# Designing a minibinder against a bacterial pyrophosphatase

The target is a bacterial pyrophosphatase: MEDWKELQRQAYQNKVDHGFNVTDVSMEFCLLYGEVGEAYQAWSRQKPDLGEELADVAIYLLGLAEILDVDLGQEVRRKMDINRRRRYGVVDGVWQRLEDGSPGEHT

The starting binder is: NETIKERLIRRTRELLKELKELGKRKDGVDADEAKFGVELYKDAFKIAVKSGSENALTVVIKKLEKHIKDIE

All structures and binding effects here are computed, and none has been measured.

## Mutant 1

Q: What happens on changing the binder's aspartate 30 to glutamate, leucine 40 to isoleucine and valine 60 to threonine?

A: Predicted affinity decreases, so the starting design remains the parent sequence. Glu30 loses aspartate's salt bridge to target Arg45. Ile40, branched nearer the backbone than leucine, keeps target Tyr33 but loses Val36, and polar Thr60 only grazes target Cys30. Any of these losses could outweigh binder Asn55's new contact with target Met27.

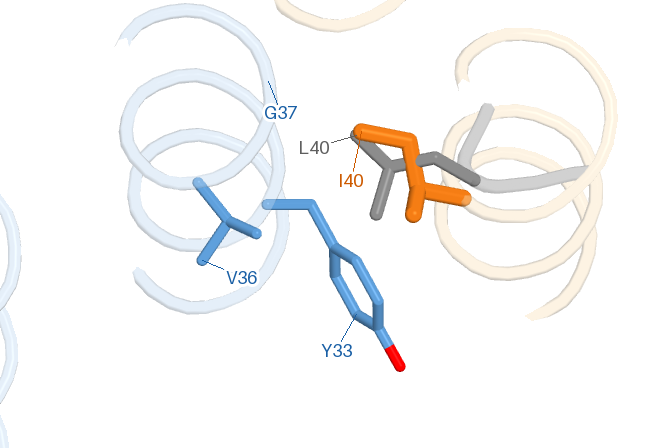
Leucine 40 to isoleucine beside target Tyr33, Val36 and Gly37, with the old side chain gray, the new orange and the target blue. In every panel, a dashed line is a polar contact in that particular model; the text goes by what most predictions agree on, which may be fewer bonds.

## Mutant 2

Q: What about glutamate 54 to aspartate and alanine 56 to glycine, both in helix 3?

A: This is a poorer predicted binder. Position 54 makes no lasting target contact either way. Ala56 rests against target Ser26 and Met27, whereas glycine only brushes the surface. Losing that methyl group probably matters, despite new contacts from binder Ser51 and Asn55.

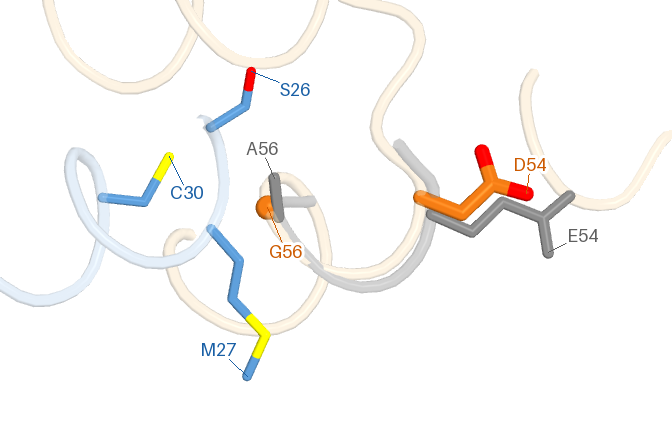
Alanine 56 to glycine and glutamate 54 to aspartate, with target Ser26, Met27 and Cys30.

## Mutant 3

Q: How do leucine 40 to alanine and serine 51 to glutamate, in helix 2, fare?

A: The mutant ranks far lower, with no reliable pose. Alanine is probably too short to reach target Tyr33 and Val36 as leucine does, though the larger, charged Glu51 near target Ser26 may also contribute.

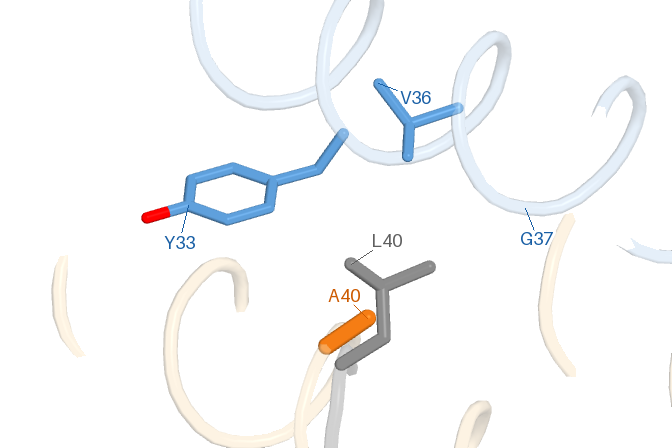
Leucine 40 to alanine, with target Tyr33, Val36 and Gly37.

## Mutant 4

Q: Suppose helix 2 trades two acids, aspartate 32 to valine and aspartate 43 to serine?

A: The pair is expected to hurt. Position 32 still skims target Tyr40, and position 43 still lies against target Tyr33, so the contacts leave the drop unexplained.

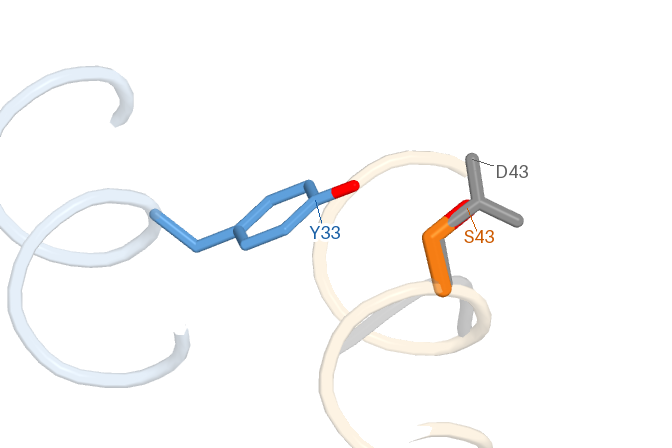
Aspartate 43 to serine, with target Tyr33.

## Mutant 5

Q: What follows from aspartate 30 to proline and isoleucine 47 to valine?

A: Predicted affinity is about unchanged, and the parent sequence stays. Pro30 gives up the salt bridge to target Arg45, while the shorter Val47 keeps target Ser26 and Cys30 but loses Tyr33. Binder Glu33 also loses its hydrogen bond to target Gln41. These contacts seem dispensable here.

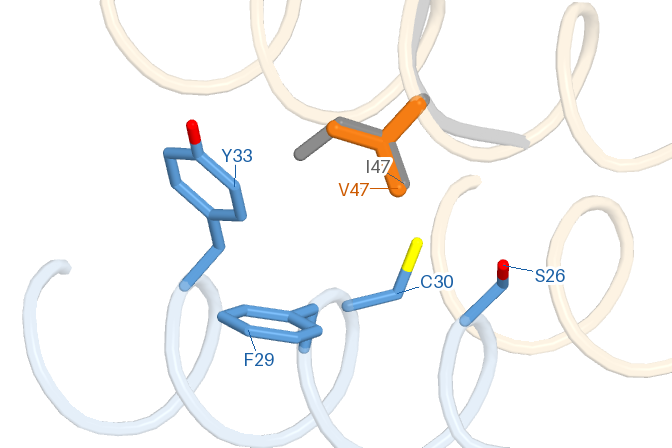
Isoleucine 47 to valine, with target Ser26, Phe29, Cys30 and Tyr33.

## Mutant 6

Q: How does the binder respond to alanine 44 to arginine, lysine 66 to phenylalanine and histidine 67 to arginine?

A: It becomes a much poorer predicted binder, without a dependable pose. Ala44 sits against target Tyr33, where arginine may not fit. The other replacements alter helix 3 near target Glu38 and Gln41, so the cause is uncertain.

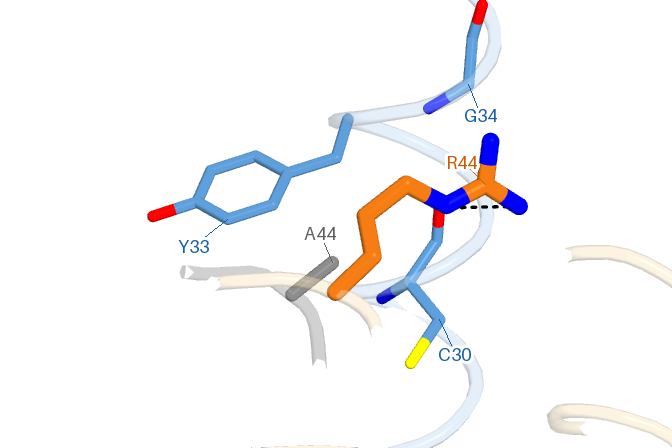
Alanine 44 to arginine, with target Cys30, Tyr33 and Gly34.

## Mutant 7

Q: And alanine 44 to tyrosine, with valine 59 to threonine and isoleucine 71 to tyrosine?

A: Predicted affinity decreases sharply, and the pose is again uncertain. Crowding at position 44 is plausible, but Thr59 also brings a hydroxyl where valine meets the target's hydrophobic Met27, Cys30 and Leu31. Ile71 is peripheral in the parent sequence.

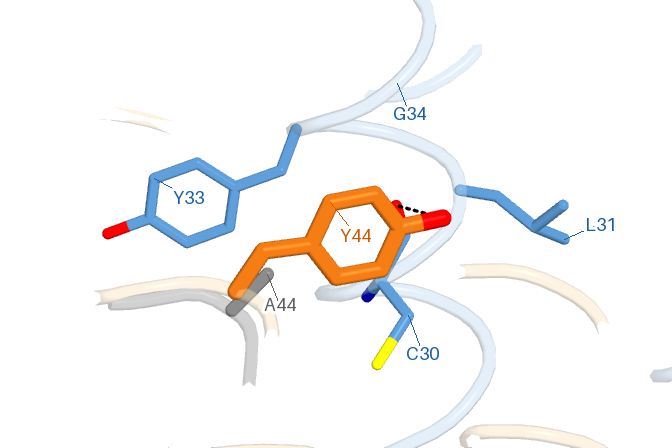
Alanine 44 to tyrosine, with target Cys30, Leu31, Tyr33 and Gly34.

## Mutant 8

Q: What comes of glycine 37 to lysine, lysine 63 to isoleucine and glutamate 72 to glutamine?

A: This mutant ranks higher and becomes the parent sequence. Ile63 gives up lysine's salt bridges to target Glu35 and Glu38 but still covers target Gly34, whose exposed backbone may suit a nonpolar neighbor. Binder Lys66 now pairs with Glu38. Lys37 hydrogen-bonds to target Gln41 as binder Glu33 loses that bond, and terminal Gln72 makes no steady contact. No single replacement can take the credit.

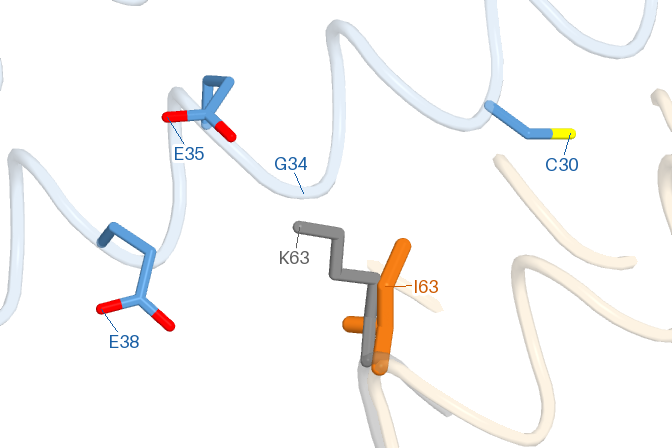
Lysine 63 to isoleucine, with target Cys30, Gly34, Glu35 and Glu38.

## Mutant 9

Q: What is the effect of phenylalanine 36 to leucine and isoleucine 47 to aspartate?

A: They are expected to hurt badly, and no convincing pose emerges. Aspartate puts a charge where isoleucine lies against target Ser26, Cys30 and Tyr33, and burying charge is generally costly. Leu36 also removes the aromatic ring that meets target Tyr40.

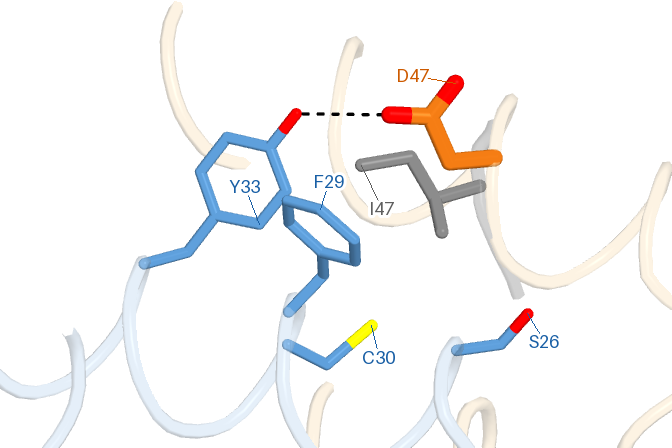
Isoleucine 47 to aspartate, with target Ser26, Phe29, Cys30 and Tyr33.

## Mutant 10

Q: Where do glutamate 33 to methionine, leucine 40 to proline and histidine 67 to valine lead?

A: The mutant ranks far lower and cannot be placed with confidence. Methionine cannot reproduce Glu33's salt bridge to target Arg45 or its hydrogen bond to Ser44. Proline, lacking a backbone NH, may also distort helix 2 where it faces target Tyr33. His67 makes only glancing contact in the parent sequence.

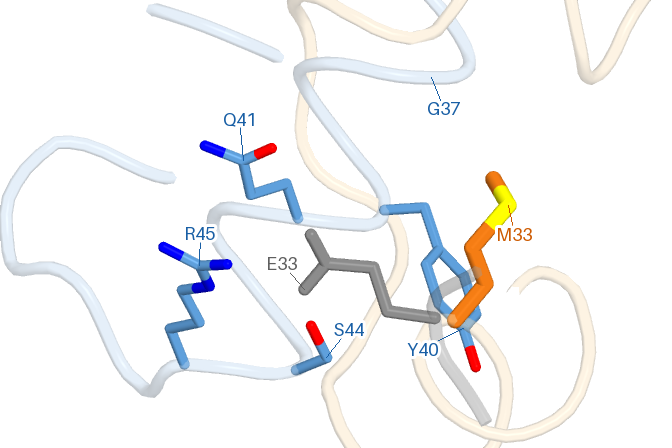
Glutamate 33 to methionine, overlaid on the parent's pose, with target Tyr40, Gln41, Ser44 and Arg45.

## Mutant 11

Q: What about threonine 12 to valine, in helix 1, with lysine 37 to glycine?

A: Predicted affinity increases, making this the parent sequence. Lysine's hydrogen bond to target Gln41 disappears, yet binder Val29, Glu33 and Ile47 gain contact with target Arg45, Ser44 and Phe29, respectively. Removing lysine may let helix 2 settle closer, or Val12, away from the interface, may help the fold.

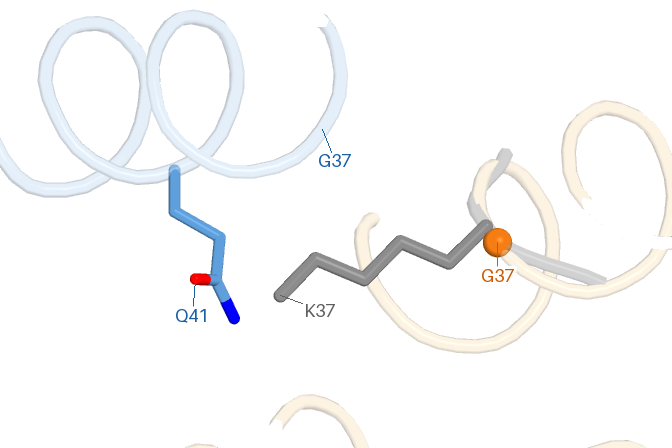
Lysine 37 to glycine, with target Gly37 and Gln41.

## Mutant 12

Q: How do aspartate 30 to leucine, glutamate 33 to lysine and alanine 44 to phenylalanine fare?

A: The result is a much poorer predicted binder, with no trustworthy pose. The acids that pair with target Arg45 are gone, and Lys33 may repel it. Phe44 is also another bulky residue beside target Tyr33.

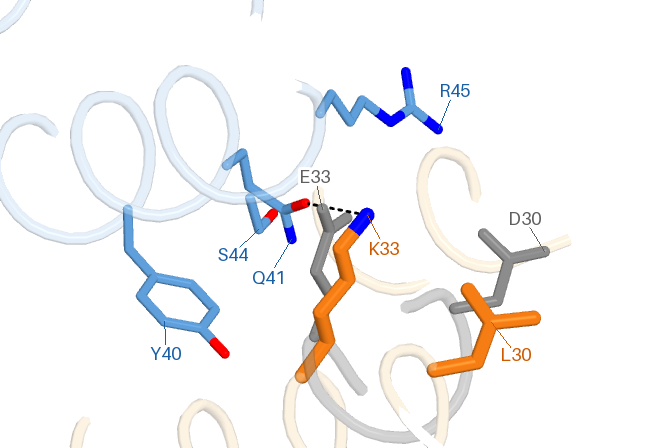
Glutamate 33 to lysine and aspartate 30 to leucine, with target Tyr40, Gln41, Ser44 and Arg45.

## Mutant 13

Q: What happens with glutamate 33 to aspartate and isoleucine 63 to methionine?

A: This mutant ranks lower. Asp33 keeps the bonds to target Ser44 and Arg45 but, a carbon shorter, no longer nestles against Tyr40 and Gln41. Met63 still covers target Gly34, while binder Lys66 loses its salt bridge to target Glu38. Either loss could matter.

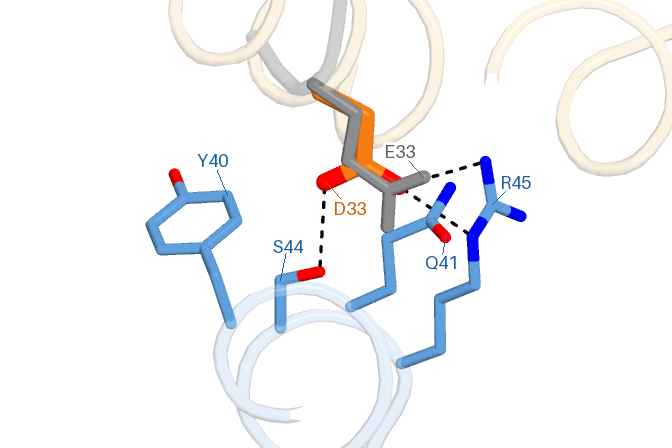
Glutamate 33 to aspartate, with target Tyr40, Gln41, Ser44 and Arg45.

## Mutant 14

Q: And asparagine 1 to serine with serine 51 to glycine?

A: The pair is expected to help and is carried forward. Position 1 has no steady target contact, and position 51 only grazes target Ser26 either way. Binder Ala56 gains contact with Ser26, while Glu33 packs less against target Ser44. Glycine may ease the turn out of helix 2, though the contacts do not establish this.

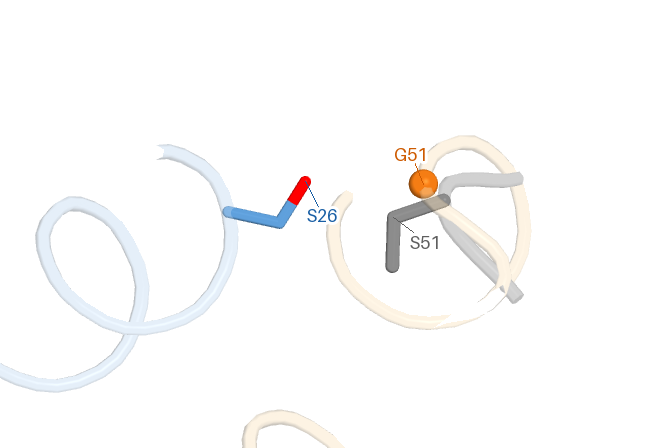
Serine 51 to glycine, with target Ser26.

## Mutant 15

Q: What does glycine 37 to lysine do alongside alanine 56 to glycine?

A: Predicted affinity decreases. Lys37 restores its hydrogen bond to target Gln41, but Gly56 loses alanine's fit against target Ser26 and Met27, and binder Ile47 slips off target Cys30. The result echoes mutant 2, although lysine may share responsibility.

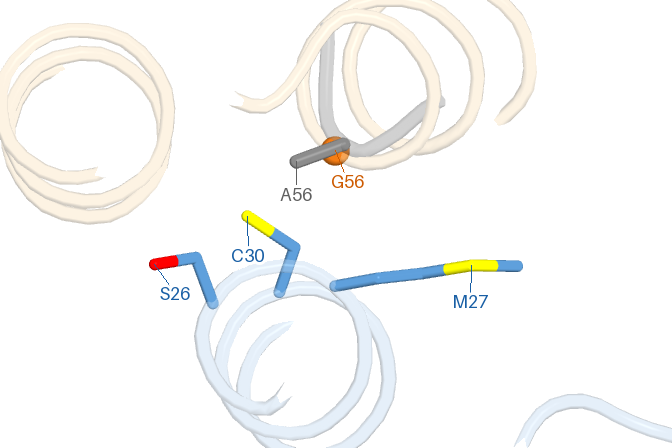
Alanine 56 to glycine, with target Ser26, Met27 and Cys30.

## Mutant 16

Q: How about lysine 17 to glutamate and aspartate 43 to glutamate?

A: The mutant ranks about level with the parent sequence, which is retained. Position 17 is away from the interface, and Glu43 meets target Tyr33 as aspartate does, suggesting either acid serves.

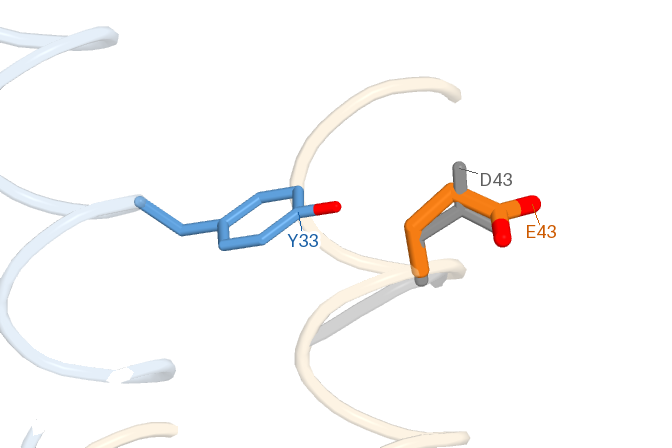
Aspartate 43 to glutamate, with target Tyr33.

## Mutant 17

Q: What results from glutamate 33 to aspartate with alanine 56 to serine?

A: This is a poorer predicted binder. Asp33 again keeps its polar bonds to target Ser44 and Arg45 but loses Tyr40 and Gln41, and binder Lys66 again parts from target Glu38. Ser56 trades alanine's packing for a hydrogen bond to the backbone of target Met27, which apparently does not compensate.

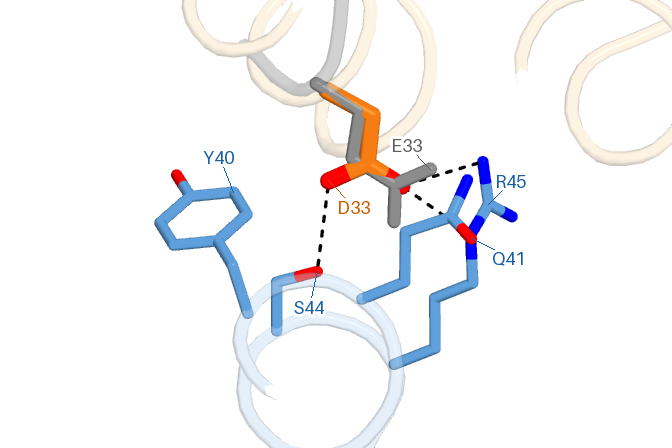
Glutamate 33 to aspartate, with target Tyr40, Gln41, Ser44 and Arg45.

## What this target wants

Mutant 14 is the best design, a far better predicted binder than the start, with a confidently modelled interface: SETIKERLIRRVRELLKELKELGKRKDGVDADEAKFGVELYKDAFKIAVKGGSENALTVVIKILEKHIKDIQ

It carries asparagine 1 to serine, threonine 12 to valine, serine 51 to glycine, lysine 63 to isoleucine and glutamate 72 to glutamine.

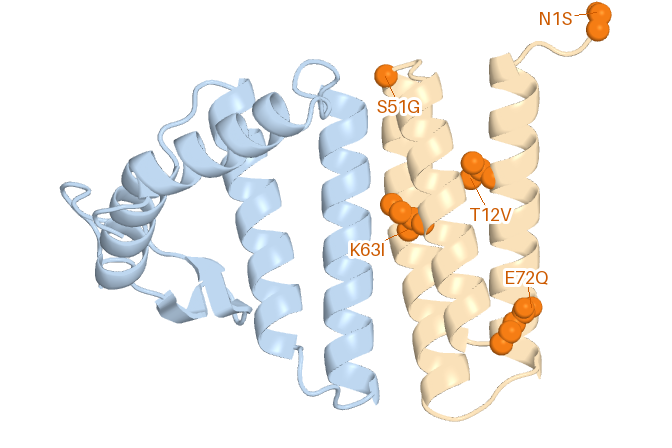
The final complex, with the target pale blue, the binder pale orange and side chains differing from the start as orange spheres.

Every mutant combines replacements, so preferences at single positions are inferences. The predictions favor a nonpolar face on binder helices 2 and 3. Leu40 and Ile47 lie against target Tyr33, Val59 and Val60 against Cys30, Phe36 against Tyr40 and Ile63 against Gly34. Alanine appears to be the right size at binder positions 44 and 56.

Around that face, the predictions favor binder Glu33, long enough to lie along target Tyr40 and Gln41 while bonding to Ser44 and Arg45. Binder Asp30, Ser53 and Lys66 add polar links to target Arg45, Asp24 and Glu38, respectively, although Asp30's seems optional.

They disfavor bulk at binder position 44, charge at 47, replacing Leu40 or Ala56, and shortening Glu33 or removing its negative charge.